# A nanobody at the helix and strand face of DnaK

The most distinctive feature of this site is an arginine on a helix of the target, with a lysine close after it and a phenylalanine just before. The target is DnaK, the bacterial Hsp70 chaperone, and the binder is a nanobody of 114 residues.

Target, DnaK: MTMIGIDLGTTNSLCAYWDNDKPVIIPNVLGKHLTPSVVSVDDTGEILVGQIAQERLITHPGLTAAAFKRYMGTEKLYTMGSHVFTPEELSSFVLRALKADAEAYLGHPVTEAVISVPAYFNDTQRKATKRQLSWPDSKWSV

Starting nanobody: QVQLVESGGGLVQAGGSLRLSCAASGSIKGIIAMGWYRQAPGKQRELVAAITSSGFIYYADSVKGRFTLSRDNAKNTVYLQMNSLKPEDTAVYYCNVEGLYSYWGQGTQVTVSS

This is the structural model for those sequences.
Amino acid sequence: MTMIGIDLGTTNSLCAYWDNDKPVIIPNVLGKHLTPSVVSVDDTGEILVGQIAQERLITHPGLTAAAFKRYMGTEKLYTMGSHVFTPEELSSFVLRALKADAEAYLGHPVTEAVISVPAYFNDTQRKATKRQLSWPDSKWSV
Amino acid sequence: QVQLVESGGGLVQAGGSLRLSCAASGSIKGIIAMGWYRQAPGKQRELVAAITSSGFIYYADSVKGRFTLSRDNAKNTVYLQMNSLKPEDTAVYYCNVEGLYSYWGQGTQVTVSS
């Protein structure tokens, strides 16, 4: 069972695992080390994350959100088509996409992760991150 | 509440075929990926195949060329067509849906006899 590390950035996110005490960056499904921290809702209501979502900032601005990490722990809401999302829910989609990329790369489920947050996060923002990342079958550290 | 309903498992001779299906029901606020994992007795659960919302499809090396994953978006259903089955494919197969949460089915047994 492999523990992964996730850097959830305001603009880009990345994922790594430990190989003999050395971090190894896990590429996303496009072979890139960085995944844009962008979420978009497609025409069928499915969630797009990363590069594909970033391309939709121009073409579908009302369905696409970015830079939502800095609003975690606030009352801000994102209306995207028929959906309304919190910053925590949008961040959760990014985390889930990185987890899926890691599982595809590693070939097995990932149940534990350490998620780095900026040092300037206040206690409310840290608690909000932990609350949204609590999943029944996974362990997450903030 | 989300429920995953798996079907299509069973007993089959080596070289045969099975088609697994998994229908996701309930209130899903968004889907990022759907796919299949498997677990043989005494082994770690492994990823078999997954499809992302962007259409990217992953297959484990051990099943490439033999298994085909497809999705019916209108029904939130994912299918795993398993051809040229081998005794090594014997396992409990679990449906997985990734959205705001990670959802898992209860598993369906696939047994391939030689």
């Amino acid at each position: 069972m492999t523990m992964i590390g996730i850097d959830l950035g305001t603009t880009n996110s990345l994922c790594a695992y430990w190989d003999n005490d050395k971090p190894v960056i896990i590429p996303n499904v496009l072979g890139k080390h960085l995944t844009p921290s962008v979420v978009s809702v497609d025409d069928t209501g499915e969630i797009l994350v990363g590069q594909i979502a970033q391309e939709r900032l121009i073409t579908h601005p009302g369905l696409t959100a970015a830079a939502f990490k800095r609003y975690m722990g606030t009352e801000k809401l994102y209306t995207m088509g028929s959906h309304v999302f919190t910053p925590e829910e949008l961040s959760s989609f990014v985390l889930r996409a990185l987890k899926a990329d890691a599982e595809a790369y590693l070939g097995h489920p990932v149940t534990e992760a350490v998620i780095s947050v900026p040092a300037y996060f206040n206690d409310t923002q840290r608690k909000a991150t932990k609350r949204q990342l609590s999943w029944p079958d996974s362990k997450w550290s903030v | 509440q989300v429920q995953l309903v798996e079907s299509g498992g069973g007993l089959v001779q080596a070289g045969g075929s099975l088609r697994l299906s998994c229908a996701a029901s309930g209130s899903i606020k968004g889907i990022i990926a759907m796919g299949w994992y498997r677990q043989a007795p005494g082994k770690q659960r492994e990823l078999v195949a997954a499809i992302t919302s962007s259409g990217f499809i992953y297959y484990a090396d051990s099943v490439k060329g033999r298994f085909t994953l497809s999705r019916d978006n209108a029904k939130n259903t994912v299918y795993l067509q398993m051809n040229s089955l081998k005794p090594e494919d014997t396992a409990v197969y679990y449906c997985n849906v990734e959205g705001l949460y990670s959802y898992w089915g209860q598993g369906t047994q696939v047994t391939v006899s030689s």

That arginine is R96 of the target. Its helix also offers F93, A97, K99, E103 and A104, while neighboring strands supply G45, E46, I47, L48, H83 and F85, and loops add V29, L30 and P109. The site is therefore part greasy, part charged. In the starting nanobody, I32 in CDR1 packs against I47, F93, R96 and A97. E98 in CDR3 forms salt bridges with R96 and K99, though it also lies near the like charge of E103. Framework residue R71 pairs with E46.

Structures and outcomes alike are computed, not measured: each effect reported here rests on an interface score from a structure prediction model. Whether any of these designs binds in reality is unknown. Each is compared with the working design, which is replaced only when a substitution is predicted to improve it.

## E to W at position 98

The first substitution replaces the CDR3 acid E98, which bridges R96 and K99 of the target, with a large aromatic. Within the binder, the E to W change at position 98 is predicted to decrease affinity for the target sharply, and the starting nanobody remains the working design. The model finds no reliable placement for the variant. The likely reason is charge: tryptophan cannot form a salt bridge with either base.

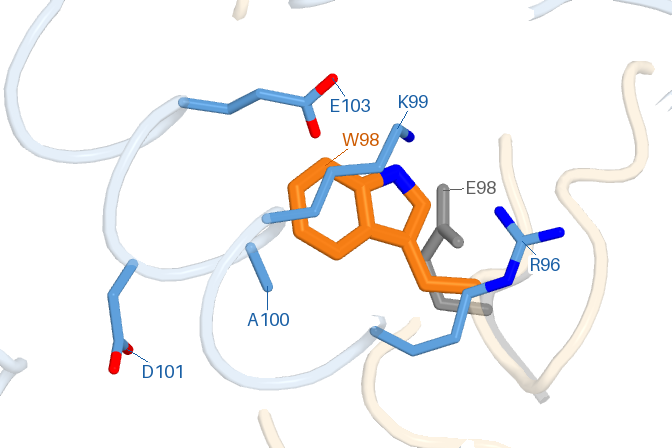
E to W at position 98, with the variant laid onto the earlier design's pose: old side chain gray, new one orange, and target residues R96, K99, A100, D101 and E103 blue. Dashes in these pictures mark polar contacts in a single prediction; the discussion ignores those that don't recur across predictions.

## Y to R at position 101

Y101, also in CDR3, packs against W135 of the target, and arginine now takes its place. Put simply, Y to R at position 101 is predicted to make this binder stick to the target about as before, so the working design stands. R101 makes only slight contact with R96 and D137, and K29 of the binder no longer packs on E89. The aromatic contact with W135 seems to contribute little here.

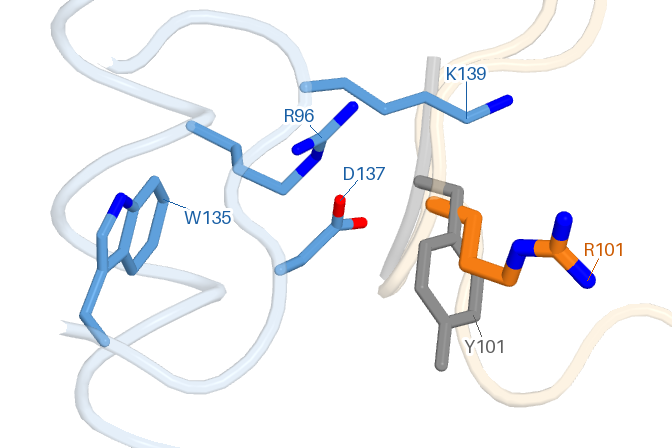
Y to R at position 101, with target residues R96, W135, D137 and K139.

## G to F at position 30, with F to R at position 56

Two substitutions arrive together. G30 in CDR1 lies lightly against I47 and F93 of the target, and F56 in CDR2 packs on V29. Computed against the working design, the pair is predicted to be positive for binding, and it becomes the new working design. F30 packs on I47, H83, F85 and F93 and shares a backbone hydrogen bond with G45. R56 packs on V29 and L30, and its side chain hydrogen-bonds to the backbone of V29. K29 gives up its contacts with V84, F85 and E89. An aromatic side chain plausibly suits the greasy surface around F93, but this design alone cannot divide the gain between the two positions.

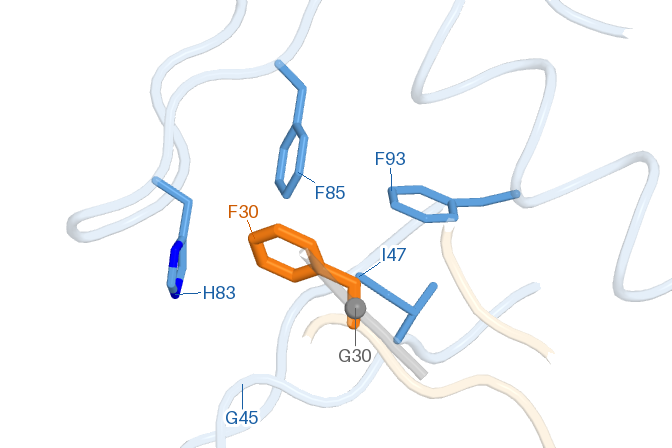
G to F at position 30, with target residues G45, I47, H83, F85 and F93.

## S to I at position 53

S53 in CDR2 packs on E46 of the target, and its side chain hydrogen-bonds to the backbone of I47. The CDR2 substitution S to I at position 53 is predicted to weaken binding to the target, and the working design is kept. I53 packs on E46 and L48, but the hydrogen bond is gone. Isoleucine has no polar group with which to replace it, which probably explains the loss.

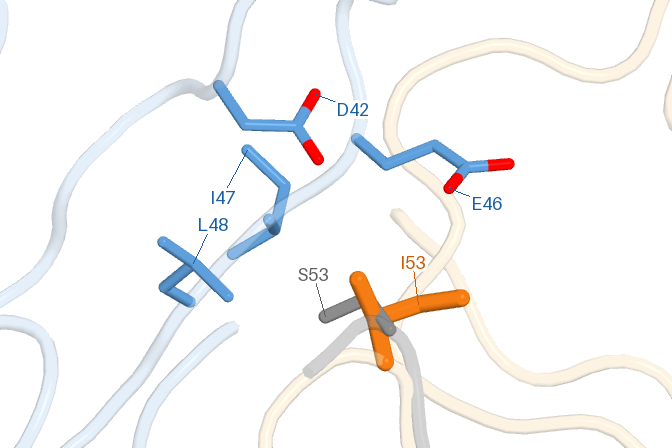
S to I at position 53, with target residues D42, E46, I47 and L48.

## F to R at position 30

This substitution returns to F30, which packs on I47, H83, F85 and F93, and replaces it with arginine. Carrying it, the binder is predicted to be severely impaired in binding relative to the working design, which does not change. No dependable pose emerges. A charged side chain is presumably a poor match for a largely hydrophobic set of neighbors.

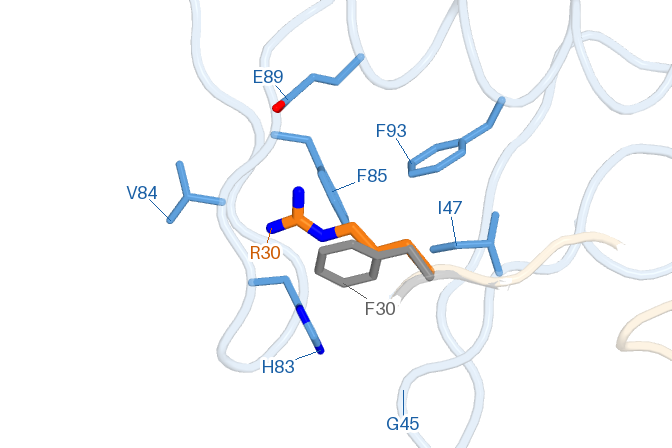
F to R at position 30, with target residues G45, I47, H83, V84, F85, E89 and F93.

## G to F at position 99

G99 in CDR3 has no side chain; its backbone hydrogen-bonds to R96 of the target. Grafting F onto position 99 of the working design is predicted to loosen its grip on the target greatly, and the substitution is not carried forward. Again the model cannot place the binder with confidence. Size is the probable cause, since phenylalanine adds considerable bulk where there was none.

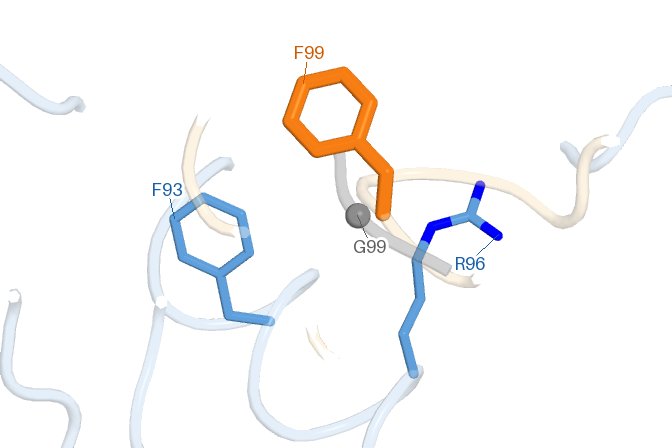
G to F at position 99, with the variant laid onto the earlier design's pose and target residues F93 and R96 shown.

## I to L at position 32, with G to Y at position 99

I32 in CDR1 packs on I47, F93 and A97 of the target, while G99 keeps its backbone hydrogen bond to R96. Here the first becomes leucine and the second tyrosine. Within the binder, this double change is predicted to decrease affinity for the target by a wide margin, leaving the working design in place. The interface is not confidently resolved. Bulk at position 99 may again be to blame, though the pair does not separate that from the effect of leucine.

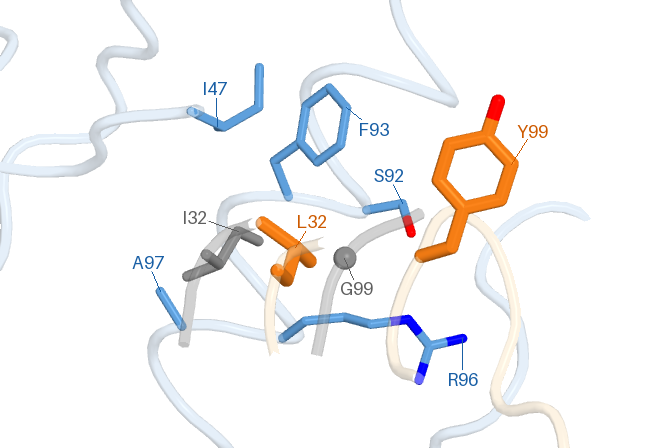
I to L at position 32 and G to Y at position 99, with target residues I47, S92, F93, R96 and A97.

## Y to V at position 58, with Y to D at position 101

Y58 in CDR2 packs on A104 of the target, and its side chain hydrogen-bonds to that residue's backbone. Y101 only grazes R96. Put simply, valine at 58 with aspartate at 101 is predicted to make the binder hold the target about as well as before, and the working design persists. V58 still packs on A104 but cannot make the hydrogen bond, and D101 remains at the margin near R96. Y37 gains packing on H108, while L100 loses its backbone hydrogen bond to R96. These small changes may offset one another.

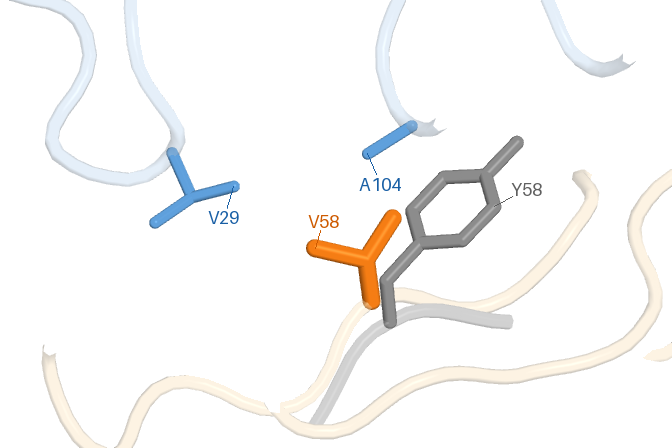
Y to V at position 58, with target residues V29 and A104.

## S to A at position 102

S102 in CDR3 sits at the edge of the interface, lightly touching R96 and K99 of the target. Computed against the working design, S to A at position 102 is predicted to be negative for binding, so serine stays. A102 makes equally slight contact with R96 and D137. The contacts do not account for the drop.

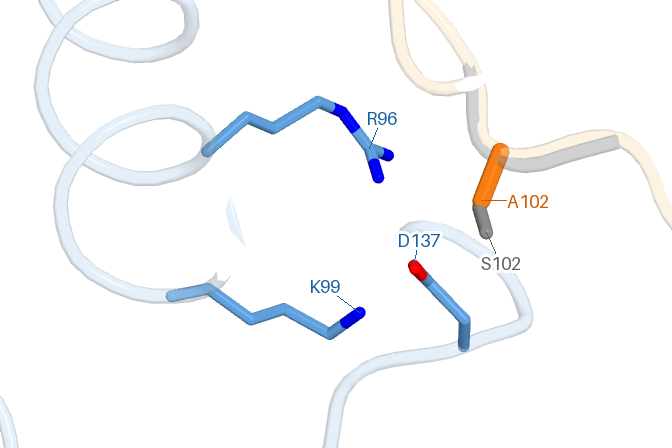
S to A at position 102, with target residues R96, K99 and D137.

## Y to N at position 58

Y58 still packs on A104 of the target and hydrogen-bonds to its backbone through the side chain. Asparagine, smaller but also polar, replaces it. This CDR2 substitution is predicted to strengthen binding to the target, and it enters the working design. N58 keeps the packing on A104 but not the hydrogen bond, so the listed contacts offer no explanation for the gain.

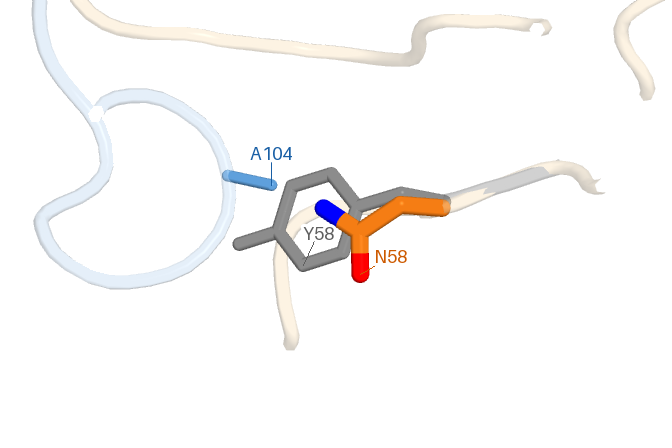
Y to N at position 58, with target residue A104.

## I to L at position 32, with E to D at position 98

I32 packs on I47, F93 and A97 of the target, and E98 bridges R96 and K99; leucine and aspartate replace them. Carrying both, the binder is predicted to be badly impaired in binding relative to the working design, which is retained. L32 packs on I47, V49, R96 and A97, but no longer on F93. D98 keeps its salt bridge with R96 and loses the one with K99. Framework contacts from Y37, Q44 and R45 to H108 and P109 also vanish. Aspartate is shorter than glutamate and may not serve both bases, although leucine could share the blame.

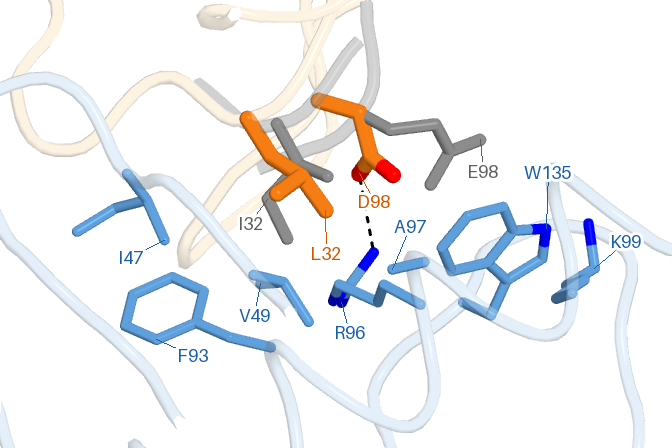
I to L at position 32 and E to D at position 98, with target residues I47, V49, F93, R96, A97, K99 and W135.

## Y to L at position 101

Y101 makes only slight contact with R96 of the target, and leucine takes its place. Grafting this substitution onto the working design is predicted to loosen its grip on the target, and tyrosine remains. L101 touches R96 just as lightly, so the contacts leave the loss unexplained.

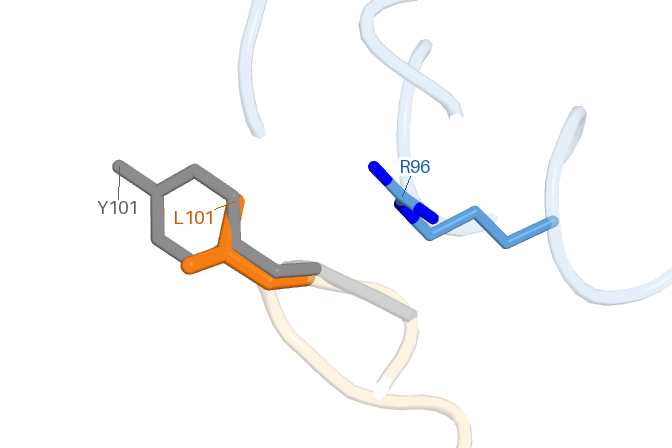
Y to L at position 101, with target residue R96.

## G to A at position 99

G99 hydrogen-bonds to R96 of the target through its backbone, and alanine adds a single methyl group. Within the binder, G to A at position 99 is predicted to leave affinity for the target essentially unaltered, and the working design is kept. A99 preserves the backbone hydrogen bond, while R56 loses its packing on V29. The small size of alanine probably explains why it is tolerated.

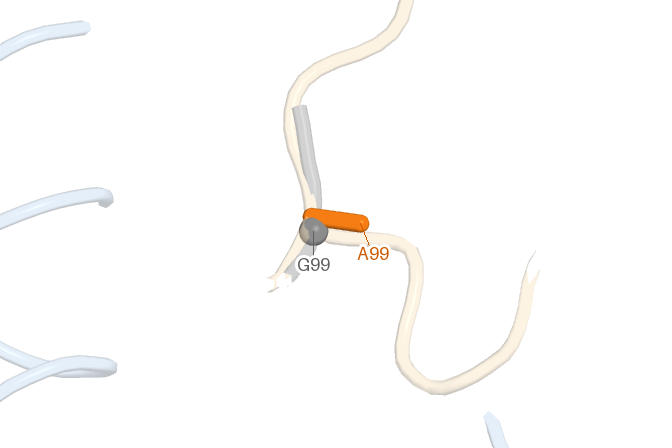
G to A at position 99, where no target residue is close enough to be drawn.

## S to I at position 53, with N to V at position 58

S53 packs on E46 of the target and hydrogen-bonds to the backbone of I47, and N58 packs on A104. Both become aliphatic. Put simply, the pair is predicted to make this binder stick to the target far less tightly, and neither substitution is carried forward. No trustworthy pose results. Losing the polar group at position 53 is a likely contributor, given the weaker prediction for isoleucine there alone, but the share owed to V58 is unknown.

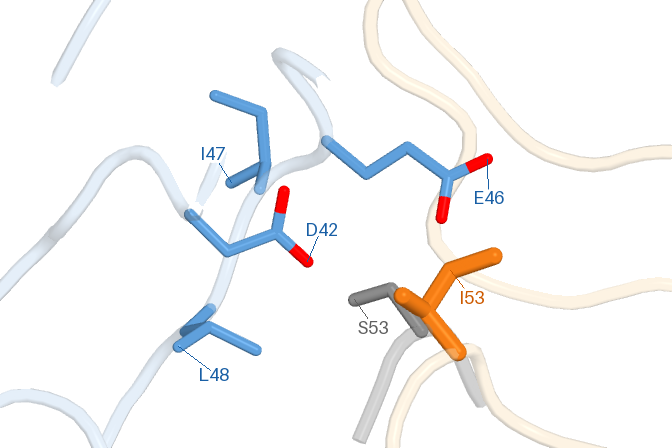
S to I at position 53, with target residues D42, E46, I47 and L48.

## F to M at position 30, with Y to I at position 101

F30 packs on I47, H83, F85 and F93 of the target, while Y101 brushes R96; methionine and isoleucine replace them. Computed against the working design, this pair is predicted to be strongly negative for binding, and the working design holds. The binder shifts on the target: M30 now packs on W135, and I101 still makes slight contact with R96. Methionine is hydrophobic but not aromatic, which may matter, though the two changes are not separated.

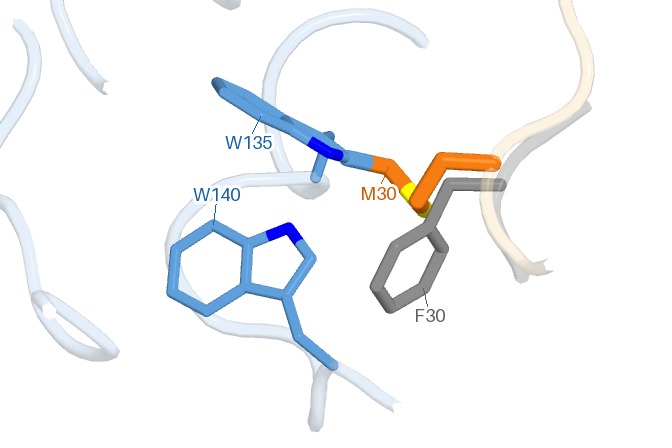
F to M at position 30, with the old binder laid onto the new pose and target residues W135 and W140 shown.

## F to G at position 30

Glycine replaces F30 alone, with R56 and N58 left in place, removing the side chain that packs on I47, H83, F85 and F93 of the target. This CDR1 substitution is predicted to weaken binding to the target drastically, and F30 stays in the working design. The model reaches no confident placement. The loss of a large hydrophobic surface is the natural inference.

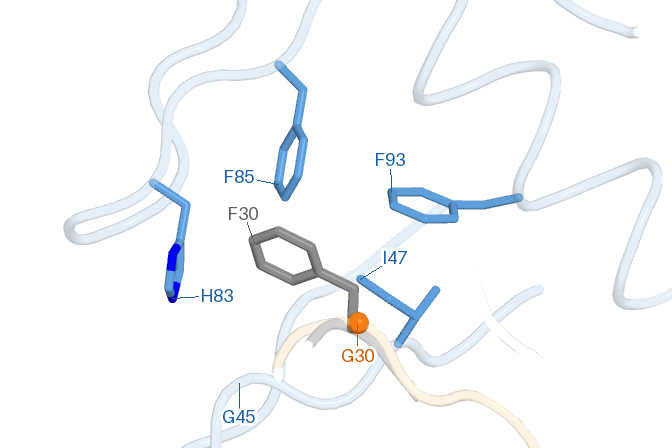
F to G at position 30, with the variant laid onto the earlier design's pose and target residues G45, I47, H83, F85 and F93 shown.

## I to V at position 31, with E to D at position 98

I31 in CDR1 packs on E46 of the target and shares a backbone hydrogen bond with I47; E98 bridges R96 and K99. Valine and aspartate take over. Carrying both, the binder is predicted to be greatly impaired in binding relative to the working design, which again stands. V31 retains both contacts of I31. D98 holds K99 but loses R96, and remains near E103. The shorter acid is the likelier source of the loss, but valine is not excluded.

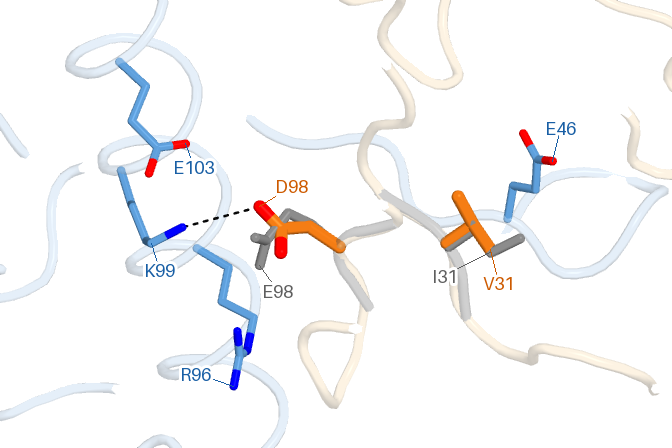
I to V at position 31 and E to D at position 98, with target residues E46, R96, K99 and E103.

## The final design

The last working design is the best overall. It differs from the starting nanobody by F30, R56 and N58, and is predicted to bind far better, through an interface modeled with moderate confidence.

Final nanobody: QVQLVESGGGLVQAGGSLRLSCAASGSIKFIIAMGWYRQAPGKQRELVAAITSSGRINYADSVKGRFTLSRDNAKNTVYLQMNSLKPEDTAVYYCNVEGLYSYWGQGTQVTVSS

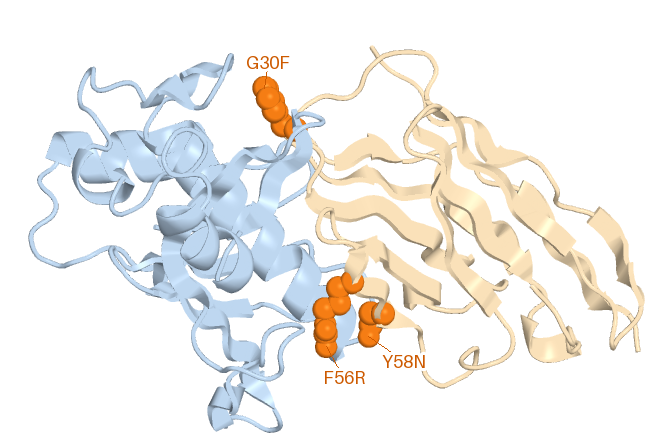
The whole final complex, with the target pale blue, the binder pale orange, and the side chains that differ from the start shown as orange spheres.

## What this target wants from a binder

The predictions favor a large aromatic at binder position 30, set against I47, H83, F85 and F93 of DnaK. Arginine and glycine there are each predicted to be very costly, and methionine fares no better in company with a second change. R56 accompanies F30 in the best design, but its own contribution is never isolated.

At position 98, the predictions favor glutamate, which answers both R96 and K99. Tryptophan is strongly disfavored. Aspartate appears only in poor pairs, each keeping just one of the two salt bridges, so the case against it is suggestive. Beside it, position 99 should stay small: alanine is tolerated, phenylalanine is not, and tyrosine fails alongside leucine at 32.

Position 53 calls for a small polar side chain able to hydrogen-bond to the backbone of I47, and isoleucine is best avoided. Asparagine is preferred over tyrosine at position 58, for reasons the contacts do not reveal. Position 101 accepts arginine, and aspartate when paired with V58, but leucine is predicted to cost binding. Serine is favored over alanine at 102, also without a visible cause. Isoleucine at positions 31 and 32 is worth keeping, though its replacements are tested only in pairs.